Researcher: A glutamate ringed by antibody side chains marks this site on human survivin (baculoviral IAP repeat-containing protein 5).

The target sequence is MGAPTLPPAWQPFLKDHRISTFKNWPFLEGCACTPERMAEAGFIHCPTENEPDLAQCFFCFKELEGWEPDDDPIEEHKKHSSGCAFLSVKKQFEELTLGEFLKLDRERAKNKIAKETNNKKKEFEETAKKVRRAIEQLAAMD

The starting antibody Fv is VH: QVQLVQSGAEVKKPGASVKVSCKASGYTLSDFSLHWVRQAPGQGLEWMGYIKLFYGIIKYNEKFRGKATMTSDTSASTAYMELSSLRSDDTAVYYCARPSFDHDGLAYWGQGTTVTVSS VL: DIVMTQSPSTLSASVGDRVTITCKASQDISDYLAWYQQKPGKAPKLLISDASTLVSGVPSRFSGSGSGTEFTLTISSLQPDDFATYFCQQYLSSPYTFGQGTKLEIK

This is the structural model for those sequences.
């Protein structure tokens, strides 16, 4: 059973949806970081060509890679994103009132904006470094 | 005004069925869970289950699985609970109740429906 | 199932007394607990949500405290209208079990 009636933007709140994102994940039964345990900790699988084990928390958007079989996903999440409000949620999603859910979704939206803002800042800083280095190289030729 | 109005008292024989209604007004039925709670004569409160229309979920206390069936008609703003194969120990007052928006404390209650099963 | 145990089962008190009712959960329920008041022939009335939050319109002489497994409802100065049965209920996870009730009687 899935949750086909929820809007796409909200489906990551469902553990089964997060589990379904794990494709070609190498850590199966016998490992600490199975798809089920990764999803329980809030992760979705976001593979790229260069980062085949990249996982991202659906709620705080923290990205982690370099997973090993004995890594505990909850402990890795706490270690690298201790302020993530998803880690403090004790009720299962299905037990939340609509008001509780909307409060969490507001926090999630705030986290997404913060992530996007930080990415834009990093892009600007890299461009600035390239321009400065080019200017310095031109000045050194004189 | 949030209001829950339940159907009237019922007297049934053992083996019969009864369907209790709970009509909601003053809010959109699908935005909140609706719980059913029973109270046998002289006894405490027993949580029977809820329907959460927003999530499409129905949960029963296992004690009442197979005994109670919860449904709703969103267009009529009405929830229903059917009790089947009635026995004398099903005699109780049955309440519908709705939580607050931001917690599951049951802030709004129907007036209760007395179901009496006499042999 | 999470078992909710209230104590005492019956409490006798006089107008003006301070009374305390205790509710114990069989496992950690954080603060997902409500208190209700019920008078004969009436539906329960919500008094306290989330262990300690007083519901609007409920007299300030009612207060709730606790978290985890032990919770208390306190009435600071008992009034005639307060003689009733009181129930706790957990709502961390289904089934959302009630305590067995505490009957508060006039002494």
């Amino acid at each position: 059973m899935g949750a086909p009636t929820l809007p796409p933007a909200w489906q990551p709140f469902l553990k089964d949806h997060r589990i379904s994102t794990f494709k070609n994940w190498p850590f199966l039964e016998g490992c600490a970081c199975t798809p089920e345990r990764m999803a329980e900790a809030g992760f979705i699988h976001c593979p790229t060509e260069n980062e085949p084990d990249l996982a991202q928390c659906f709620f705080c958007f923290k990205e982690l890679e370099g997973w090993e079989p004995d890594d505990d996903p909850i402990e890795e999440h706490k270690k690298h994103s201790s302020g993530c409000a998803f880690l403090s949620v004790k009720k299962q999603f299905e037990e939340l009132t609509l008001g509780e859910f909307l409060k969490l979704d507001r926090e999630r939206a705030k986290n997404k904006i913060a992530k996007e803002t930080n990415n834009k800042k990093k892009e600007f800083e890299e461009t600035a470094k390239k321009v400065r280095r080019a200017i310095e190289q031109l000045a050194a030729m004189d | 005004q949030v209001q829950l109005v339940q159907s009237g008292a019922e007297v049934k024989k053992p083996g019969a069925s009864v369907k209790v209604s709970c009509k909601a007004s003053g809010y959109t039925l699908s935005d909140f869970s609706l719980h059913w709670v029973r109270q046998a004569p002289g006894q405490g409160l027993e949580w029977m289950g809820y329907i959460k229309l927003f999530y499409g979920i129905i949960k029963y206390n296992e004690k009442f699985r197979g005994k109670a069936t919860m449904t709703s008609d969103t267009s009529a703003s009405t929830a229903y609970m059917e009790l089947s194969s009635l026995r004398s120990d099903d005699t109780a007052v049955y309440y519908c109740a709705r939580p607050s928006f931001d917690h599951d404390g049951l802030a709004y209650w129907g007036q209760g429906t007395t179901v009496t099963v006499s042999s | 199932d999470i078992v909710m145990t209230q104590s005492p089962s019956t409490l006798s008190a006089s107008v003006g007394d301070r009374v305390t009712i205790t509710c114990k959960a069989s496992q950690d329920i954080s603060d997902y607990l409500a208190w209700y008041q019920q008078k004969p022939g009436k539906a329960p009335k919500l008094l306290i949500s989330d262990a300690s939050t007083l519901v609007s319109g409920v007299p300030s002489r009612f207060s709730g405290s606790g978290s985890g497994t032990e919770f208390t409802l306190t009435i600071s100065s008992l009034q005639p209208d307060d003689f009733a049965t009181y129930f706790c209920q957990q709502y961390l996870s289904s089934p959302y079990t009630f305590g067995q009730g505490t009957k508060l009687e006039i002494k």

Modeller: That is target Glu95, met by heavy-chain Tyr50, Lys52 and Lys59 and light-chain Ser94 and Tyr96. Numbering is sequential along each chain. However plausible they seem, these structures and binding effects are computed, not measured.

Researcher: I only have budget for variants that improve binding. Does heavy-chain p.Ile57Tyr + p.Ser100Leu qualify?

Modeller: It doesn't; predicted binding drops sharply. In the starting baseline, Ile57 in CDR-H2 rests against target Glu94, and Ser100 in CDR-H3 grazes target Thr97. Both swaps add bulk, so crowding is possible, but the variant has no reliable pose to show it.

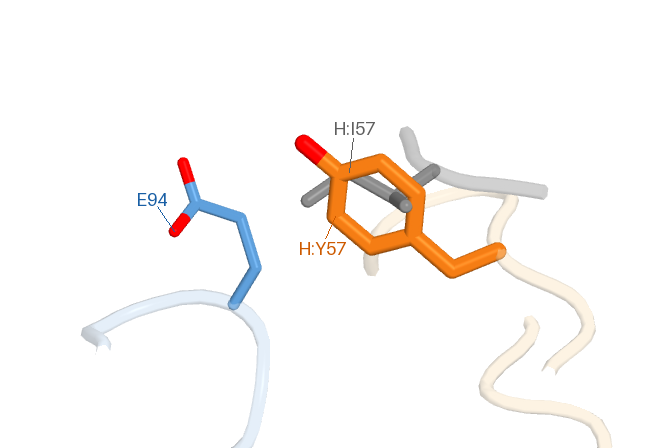
Heavy-chain p.Ile57Tyr is shown by target Glu94, with the old side chain gray, the new one orange and the target blue. Here and below, any dashes link polar atoms that lie close in one sampled model; the text follows the consensus of the predictions, so the two can differ.

Researcher: Would heavy-chain p.Asp31Val + p.His103Asn be a gain or a loss?

Modeller: Neither, by prediction, so the baseline stays. Valine in CDR-H1 leans on target Leu98 as aspartate does, and asparagine in CDR-H3, like histidine, only brushes target Thr97 and Glu100. Heavy-chain Lys59 gains a salt bridge to target Glu94 while heavy-chain Phe101 leaves target Leu98, perhaps an even trade.

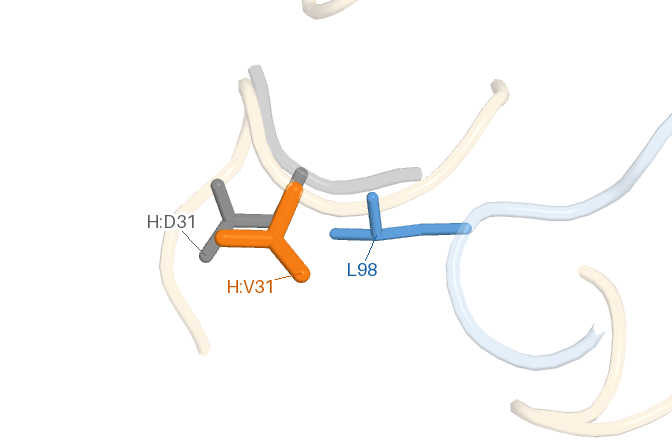
Heavy-chain p.Asp31Val is shown beside target Leu98.

Researcher: Does heavy-chain p.Phe54Tyr + light-chain p.Tyr32Phe still hold onto the target as well as before?

Modeller: Yes, and it is predicted to hold better, so it becomes the baseline. In CDR-H2, Phe54 lies against target Trp10 and Leu98; Tyr54 lies against target Thr97 and Leu98 and hydrogen-bonds to the target's Leu96 backbone. In CDR-L1, Phe32 keeps contact with target Lys91 and adds Lys90.

Heavy-chain Tyr55 loses its own bond to that backbone, and light-chain Tyr91 loses its backbone bond to target Lys91. A ring carrying a hydroxyl plausibly suits accessible backbone beside a leucine, but this step cannot separate the swaps.

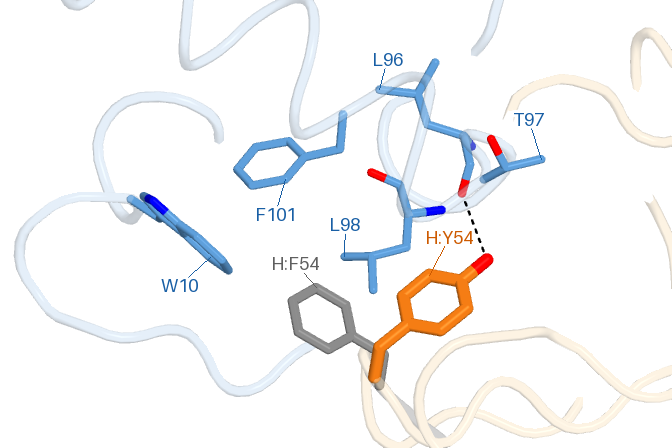
Heavy-chain p.Phe54Tyr is shown among target Trp10, Leu96, Thr97 and Leu98.

Researcher: Would light-chain p.Phe32Gln hurt the binder's grip?

Modeller: No, modelled binding holds steady, and the baseline keeps Phe32. Glutamine gives up target Lys90 but still lies along Lys91 and hydrogen-bonds to it. Lysine has a greasy stem and a polar tip, which may explain why either a ring or an amide serves.

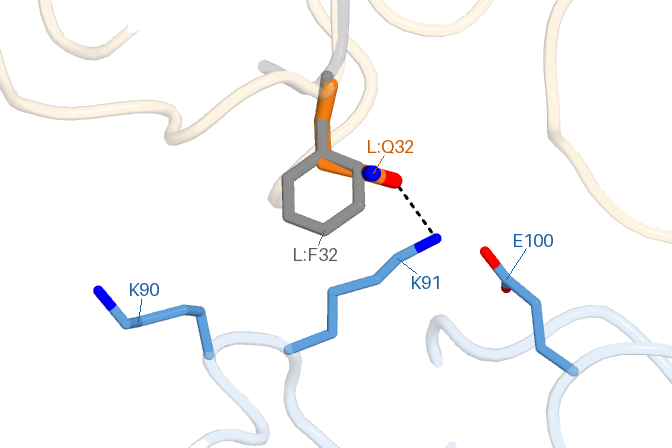
Light-chain p.Phe32Gln is shown with target Lys90, Lys91 and Glu100.

Researcher: Can you tell me how binding shifts, if at all, with heavy-chain p.His103Asn alone?

Modeller: It doesn't shift appreciably in the prediction, so the baseline stands. Either side chain just skims target Thr97 and Glu100, suggesting that neither contributes much directly.

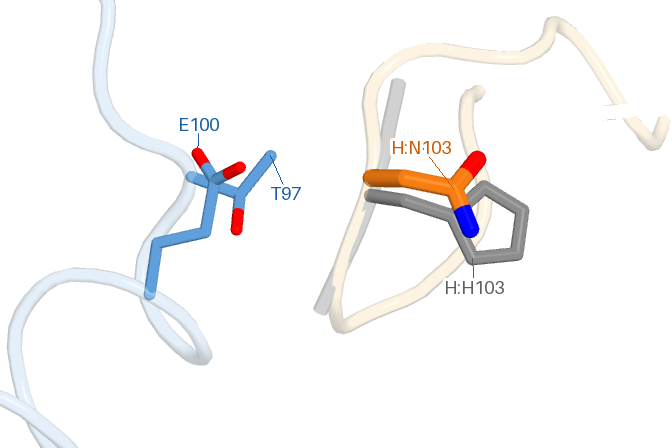
Heavy-chain p.His103Asn is shown near target Thr97 and Glu100.

Researcher: Should I prioritize light-chain p.Tyr91Glu + p.Tyr96Leu?

Modeller: No, deprioritize it; predicted binding falls. Both sit in CDR-L3. Position 91 stays at the fringe of target Lys91, whereas Tyr96 both hydrogen-bonds to and presses against target Glu95, which leucine hardly reaches. Losing that hydroxyl and ring is a likely cost, though the swaps are entangled and light-chain Leu92 also slips off target Lys90.

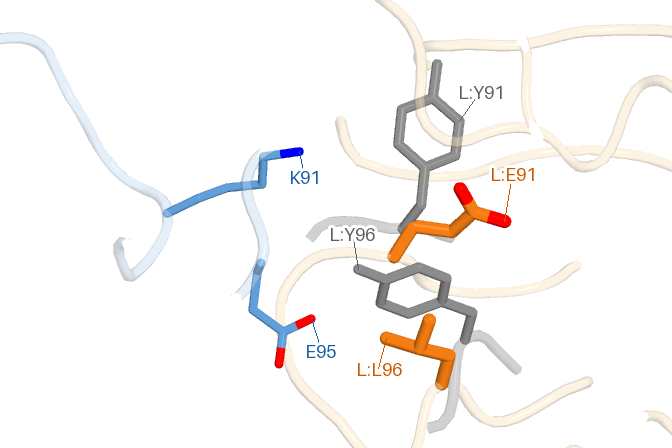
Light-chain p.Tyr91Glu + p.Tyr96Leu is shown with target Lys91 and Glu95.

Researcher: Does heavy-chain p.His103Leu + light-chain p.Leu92Gln qualify for my budget?

Modeller: It doesn't; computed binding goes far down. In the baseline, His103 is peripheral, while Leu92 in CDR-L3 nestles against target Lys90 and Lys91. Glutamine may suit those lysine stems less well, but without a dependable pose, neither swap can be singled out.

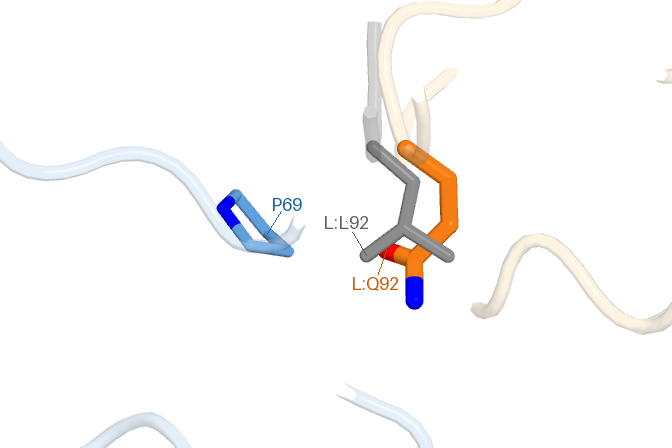
Light-chain p.Leu92Gln is shown near target Pro69, with the old binder laid onto the new pose.

Researcher: Is heavy-chain p.Tyr50Asn + p.Asp102Ser a gain or a loss?

Modeller: Neither one is predicted, and the baseline is unchanged. In CDR-H2, the shorter Asn50 loses tyrosine's hydrogen bond to target Glu95 and finds no stable partner. Position 102 in CDR-H3 remains marginal to target Thr97, Gly99 and Glu100. Heavy-chain Lys52 also exchanges its bonds to the target backbone for packing against Glu95. The contacts don't explain why these losses cost so little.

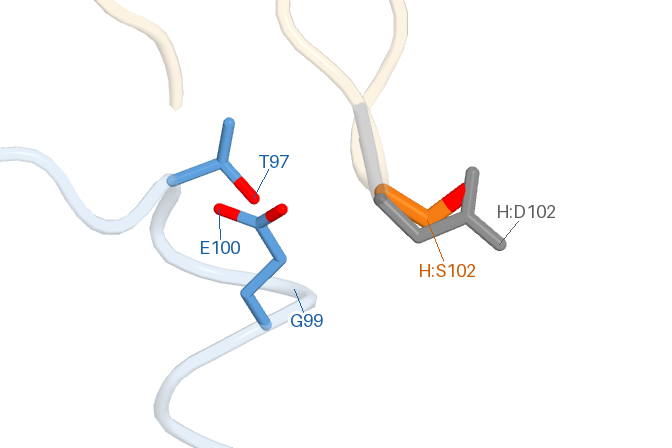
Heavy-chain p.Asp102Ser is shown by target Thr97, Gly99 and Glu100.

Researcher: Does heavy-chain p.Tyr54Phe + p.Tyr55Leu hold on as well as the baseline?

Modeller: No, it is expected to hold less well. Phe54 still meets target Thr97 and Leu98 but lacks the hydroxyl to bond with the Leu96 backbone. Next door, Leu55 touches target Phe93 and Glu94 as tyrosine does. The missing bond, the missing ring at 55, or both could be responsible.

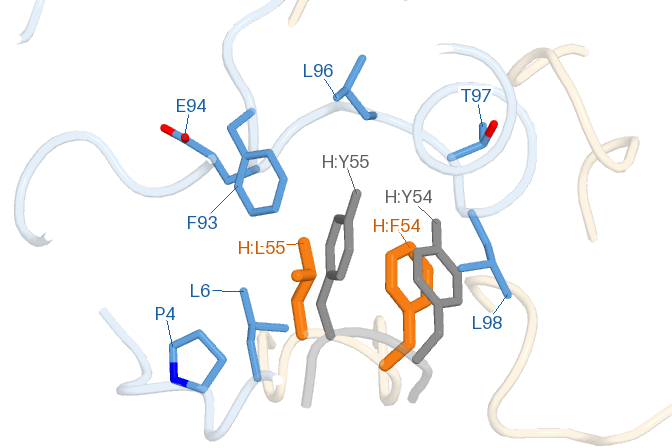
Heavy-chain p.Tyr54Phe + p.Tyr55Leu is shown with target Phe93, Glu94, Leu96, Thr97 and Leu98.

Researcher: Would heavy-chain p.Ile58Tyr + p.Ser100Gln hurt the grip?

Modeller: Yes, it greatly weakens predicted binding. Ile58 in CDR-H2 and Ser100 make only glancing contact with target Met1 and Thr97, respectively, and the variant cannot be placed with confidence. As with the earlier leucine, a larger residue at 100 may disturb CDR-H3, though each comes with another swap.

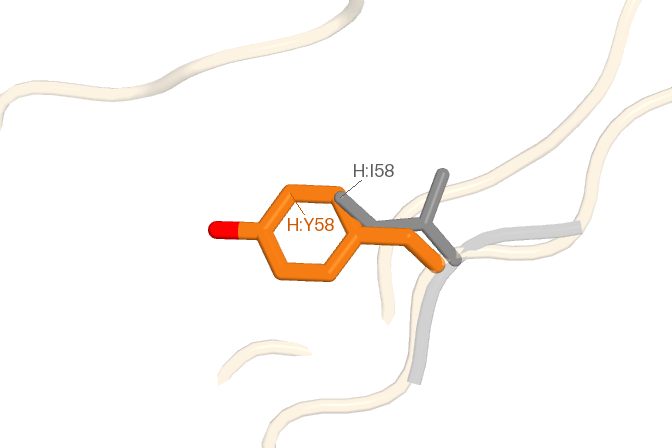
Heavy-chain p.Ile58Tyr is shown with the old binder laid onto the new pose and no target residue close enough to draw.

Researcher: How does binding shift with light-chain p.Phe32Asp + p.Tyr91Trp?

Modeller: It shifts steeply downward in the prediction. Baseline Phe32 covers target Lys90 and Lys91, while Tyr91 scarcely meets the latter. An acid might seem a natural partner for lysines, yet no trustworthy pose emerges. Lost packing or tryptophan's bulk could be the cause.

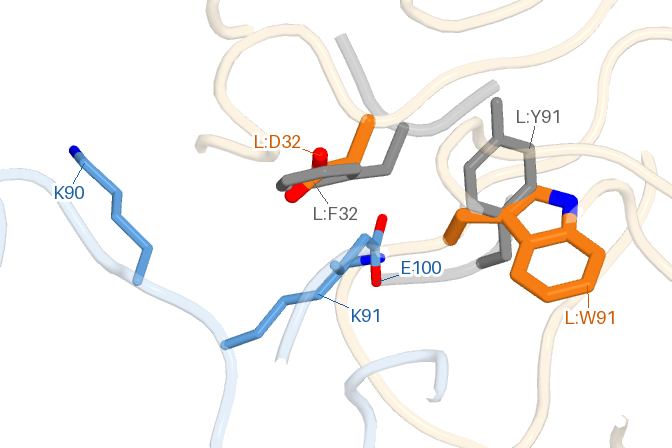
Light-chain p.Phe32Asp + p.Tyr91Trp is shown with target Lys90, Lys91 and Glu100.

Researcher: Should I prioritize heavy-chain p.Tyr55Phe + p.His103Asn?

Modeller: Yes; predicted binding rises, and both swaps join the baseline. Phe55 keeps target Phe93 and Glu94 and adds target Leu6 and Phe101. Asn103 stays peripheral, and heavy-chain Lys52 loses its bond to the target's Glu95 backbone.

Since p.His103Asn alone is neutral on the same baseline, this step points to p.Tyr55Phe. Shedding the hydroxyl probably lets the ring settle into a largely hydrophobic patch.

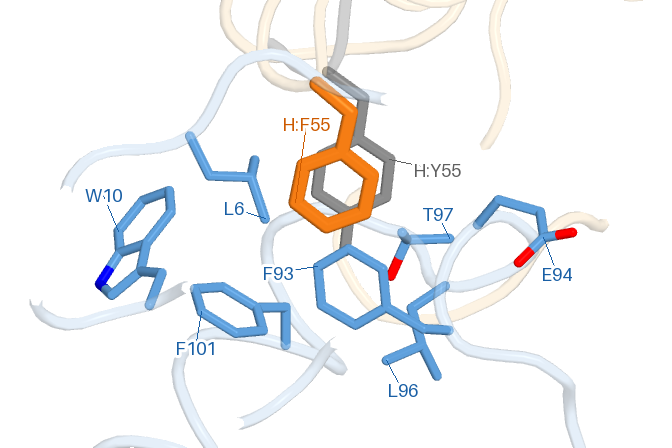
Heavy-chain p.Tyr55Phe is shown among target Leu6, Phe93, Glu94 and Phe101.

Researcher: Does heavy-chain p.Phe55Lys qualify as an improvement?

Modeller: It doesn't; modelled binding plunges. Phenylalanine's fit against target Leu6, Phe93, Glu94 and Phe101 gives way to an uncertain pose. Burying a charge among hydrophobic groups probably costs more than nearby target Glu94 could repay.

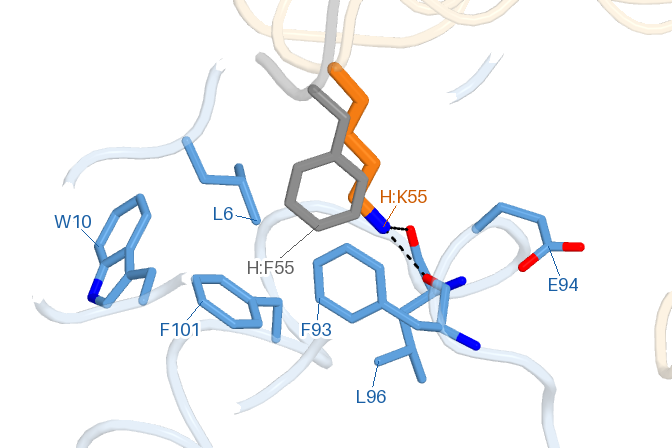
Heavy-chain p.Phe55Lys is shown among target Leu6, Phe93, Glu94 and Phe101.

Researcher: Would heavy-chain p.Pro99Ala be a gain or a loss?

Modeller: A slight predicted gain, which carries into the baseline. Neither residue at this CDR-H3 position makes lasting contact with the target, though heavy-chain Lys52 regains its bond to the target's Glu95 backbone. Removing proline's constraint may let the loop adjust, but the contacts don't establish that.

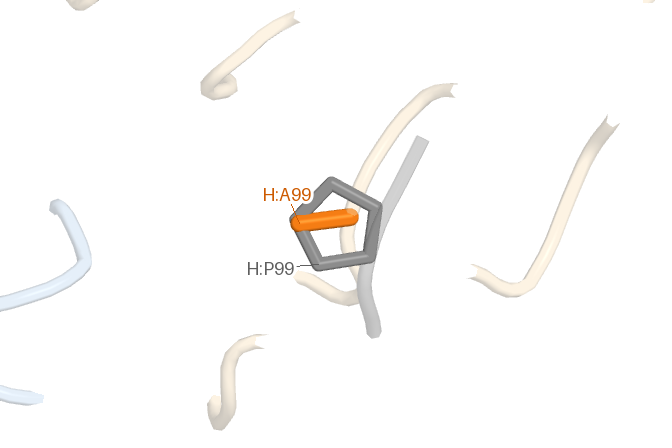
Heavy-chain p.Pro99Ala is shown with no target residue close enough to draw.

Researcher: Would heavy-chain p.Asp31Glu + p.Ser100Gly hurt the grip?

Modeller: No, binding is expected to hold steady, and the baseline stays. Glu31 preserves aspartate's charge and its contact with target Leu98. Gly100 grazes target Thr97 as serine does, consistent with small residues fitting there.

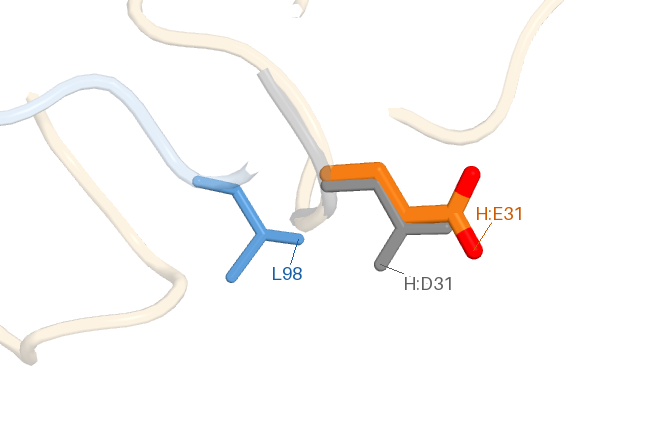
Heavy-chain p.Asp31Glu is shown beside target Leu98.

Researcher: Which design comes out best overall?

Modeller: The one with heavy-chain p.Phe54Tyr + p.Tyr55Phe + p.Pro99Ala + p.His103Asn and light-chain p.Tyr32Phe. It is predicted to be far better than the start, with a confidently modelled interface.

Its sequence is VH: QVQLVQSGAEVKKPGASVKVSCKASGYTLSDFSLHWVRQAPGQGLEWMGYIKLYFGIIKYNEKFRGKATMTSDTSASTAYMELSSLRSDDTAVYYCARASFDNDGLAYWGQGTTVTVSS VL: DIVMTQSPSTLSASVGDRVTITCKASQDISDFLAWYQQKPGKAPKLLISDASTLVSGVPSRFSGSGSGTEFTLTISSLQPDDFATYFCQQYLSSPYTFGQGTKLEIK

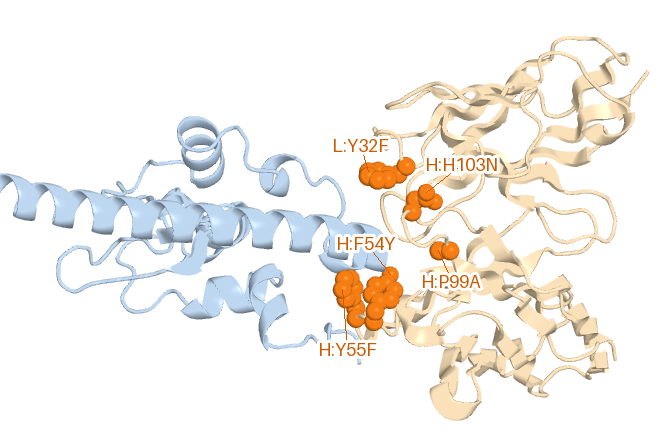
The whole final complex is shown with the target pale blue, the binder pale orange and side chains that differ from the start as orange spheres.

Researcher: What does this target want from a binder?

Modeller: The predictions favor neighboring heavy-chain rings with different jobs: tyrosine at 54 to reach the target's Leu96 backbone, and phenylalanine at 55 against target Leu6, Phe93 and Phe101. In CDR-H3, heavy-chain Phe101 holds target Thr97 through Gly99 by packing and backbone bonds, with a small residue at heavy-chain 100 and a slight preference for alanine at 99.

Around target Glu95, they favor hydrogen-bond donors and positive charge, supplied by light-chain Tyr96 and Ser94 and heavy-chain Lys59; heavy-chain Tyr50 appears replaceable. Target Lys90 and Lys91 take packing from light-chain Leu92 and Phe32, with glutamine tolerated at 32, and heavy-chain Asp104 pairs with the charge of Lys91.

The clearest thing to avoid is lysine at heavy-chain 55. On the weaker evidence of paired swaps, the predictions also disfavor bulk at heavy-chain 100, losing light-chain Tyr96 or Leu92, and acids at light-chain 32 or 91.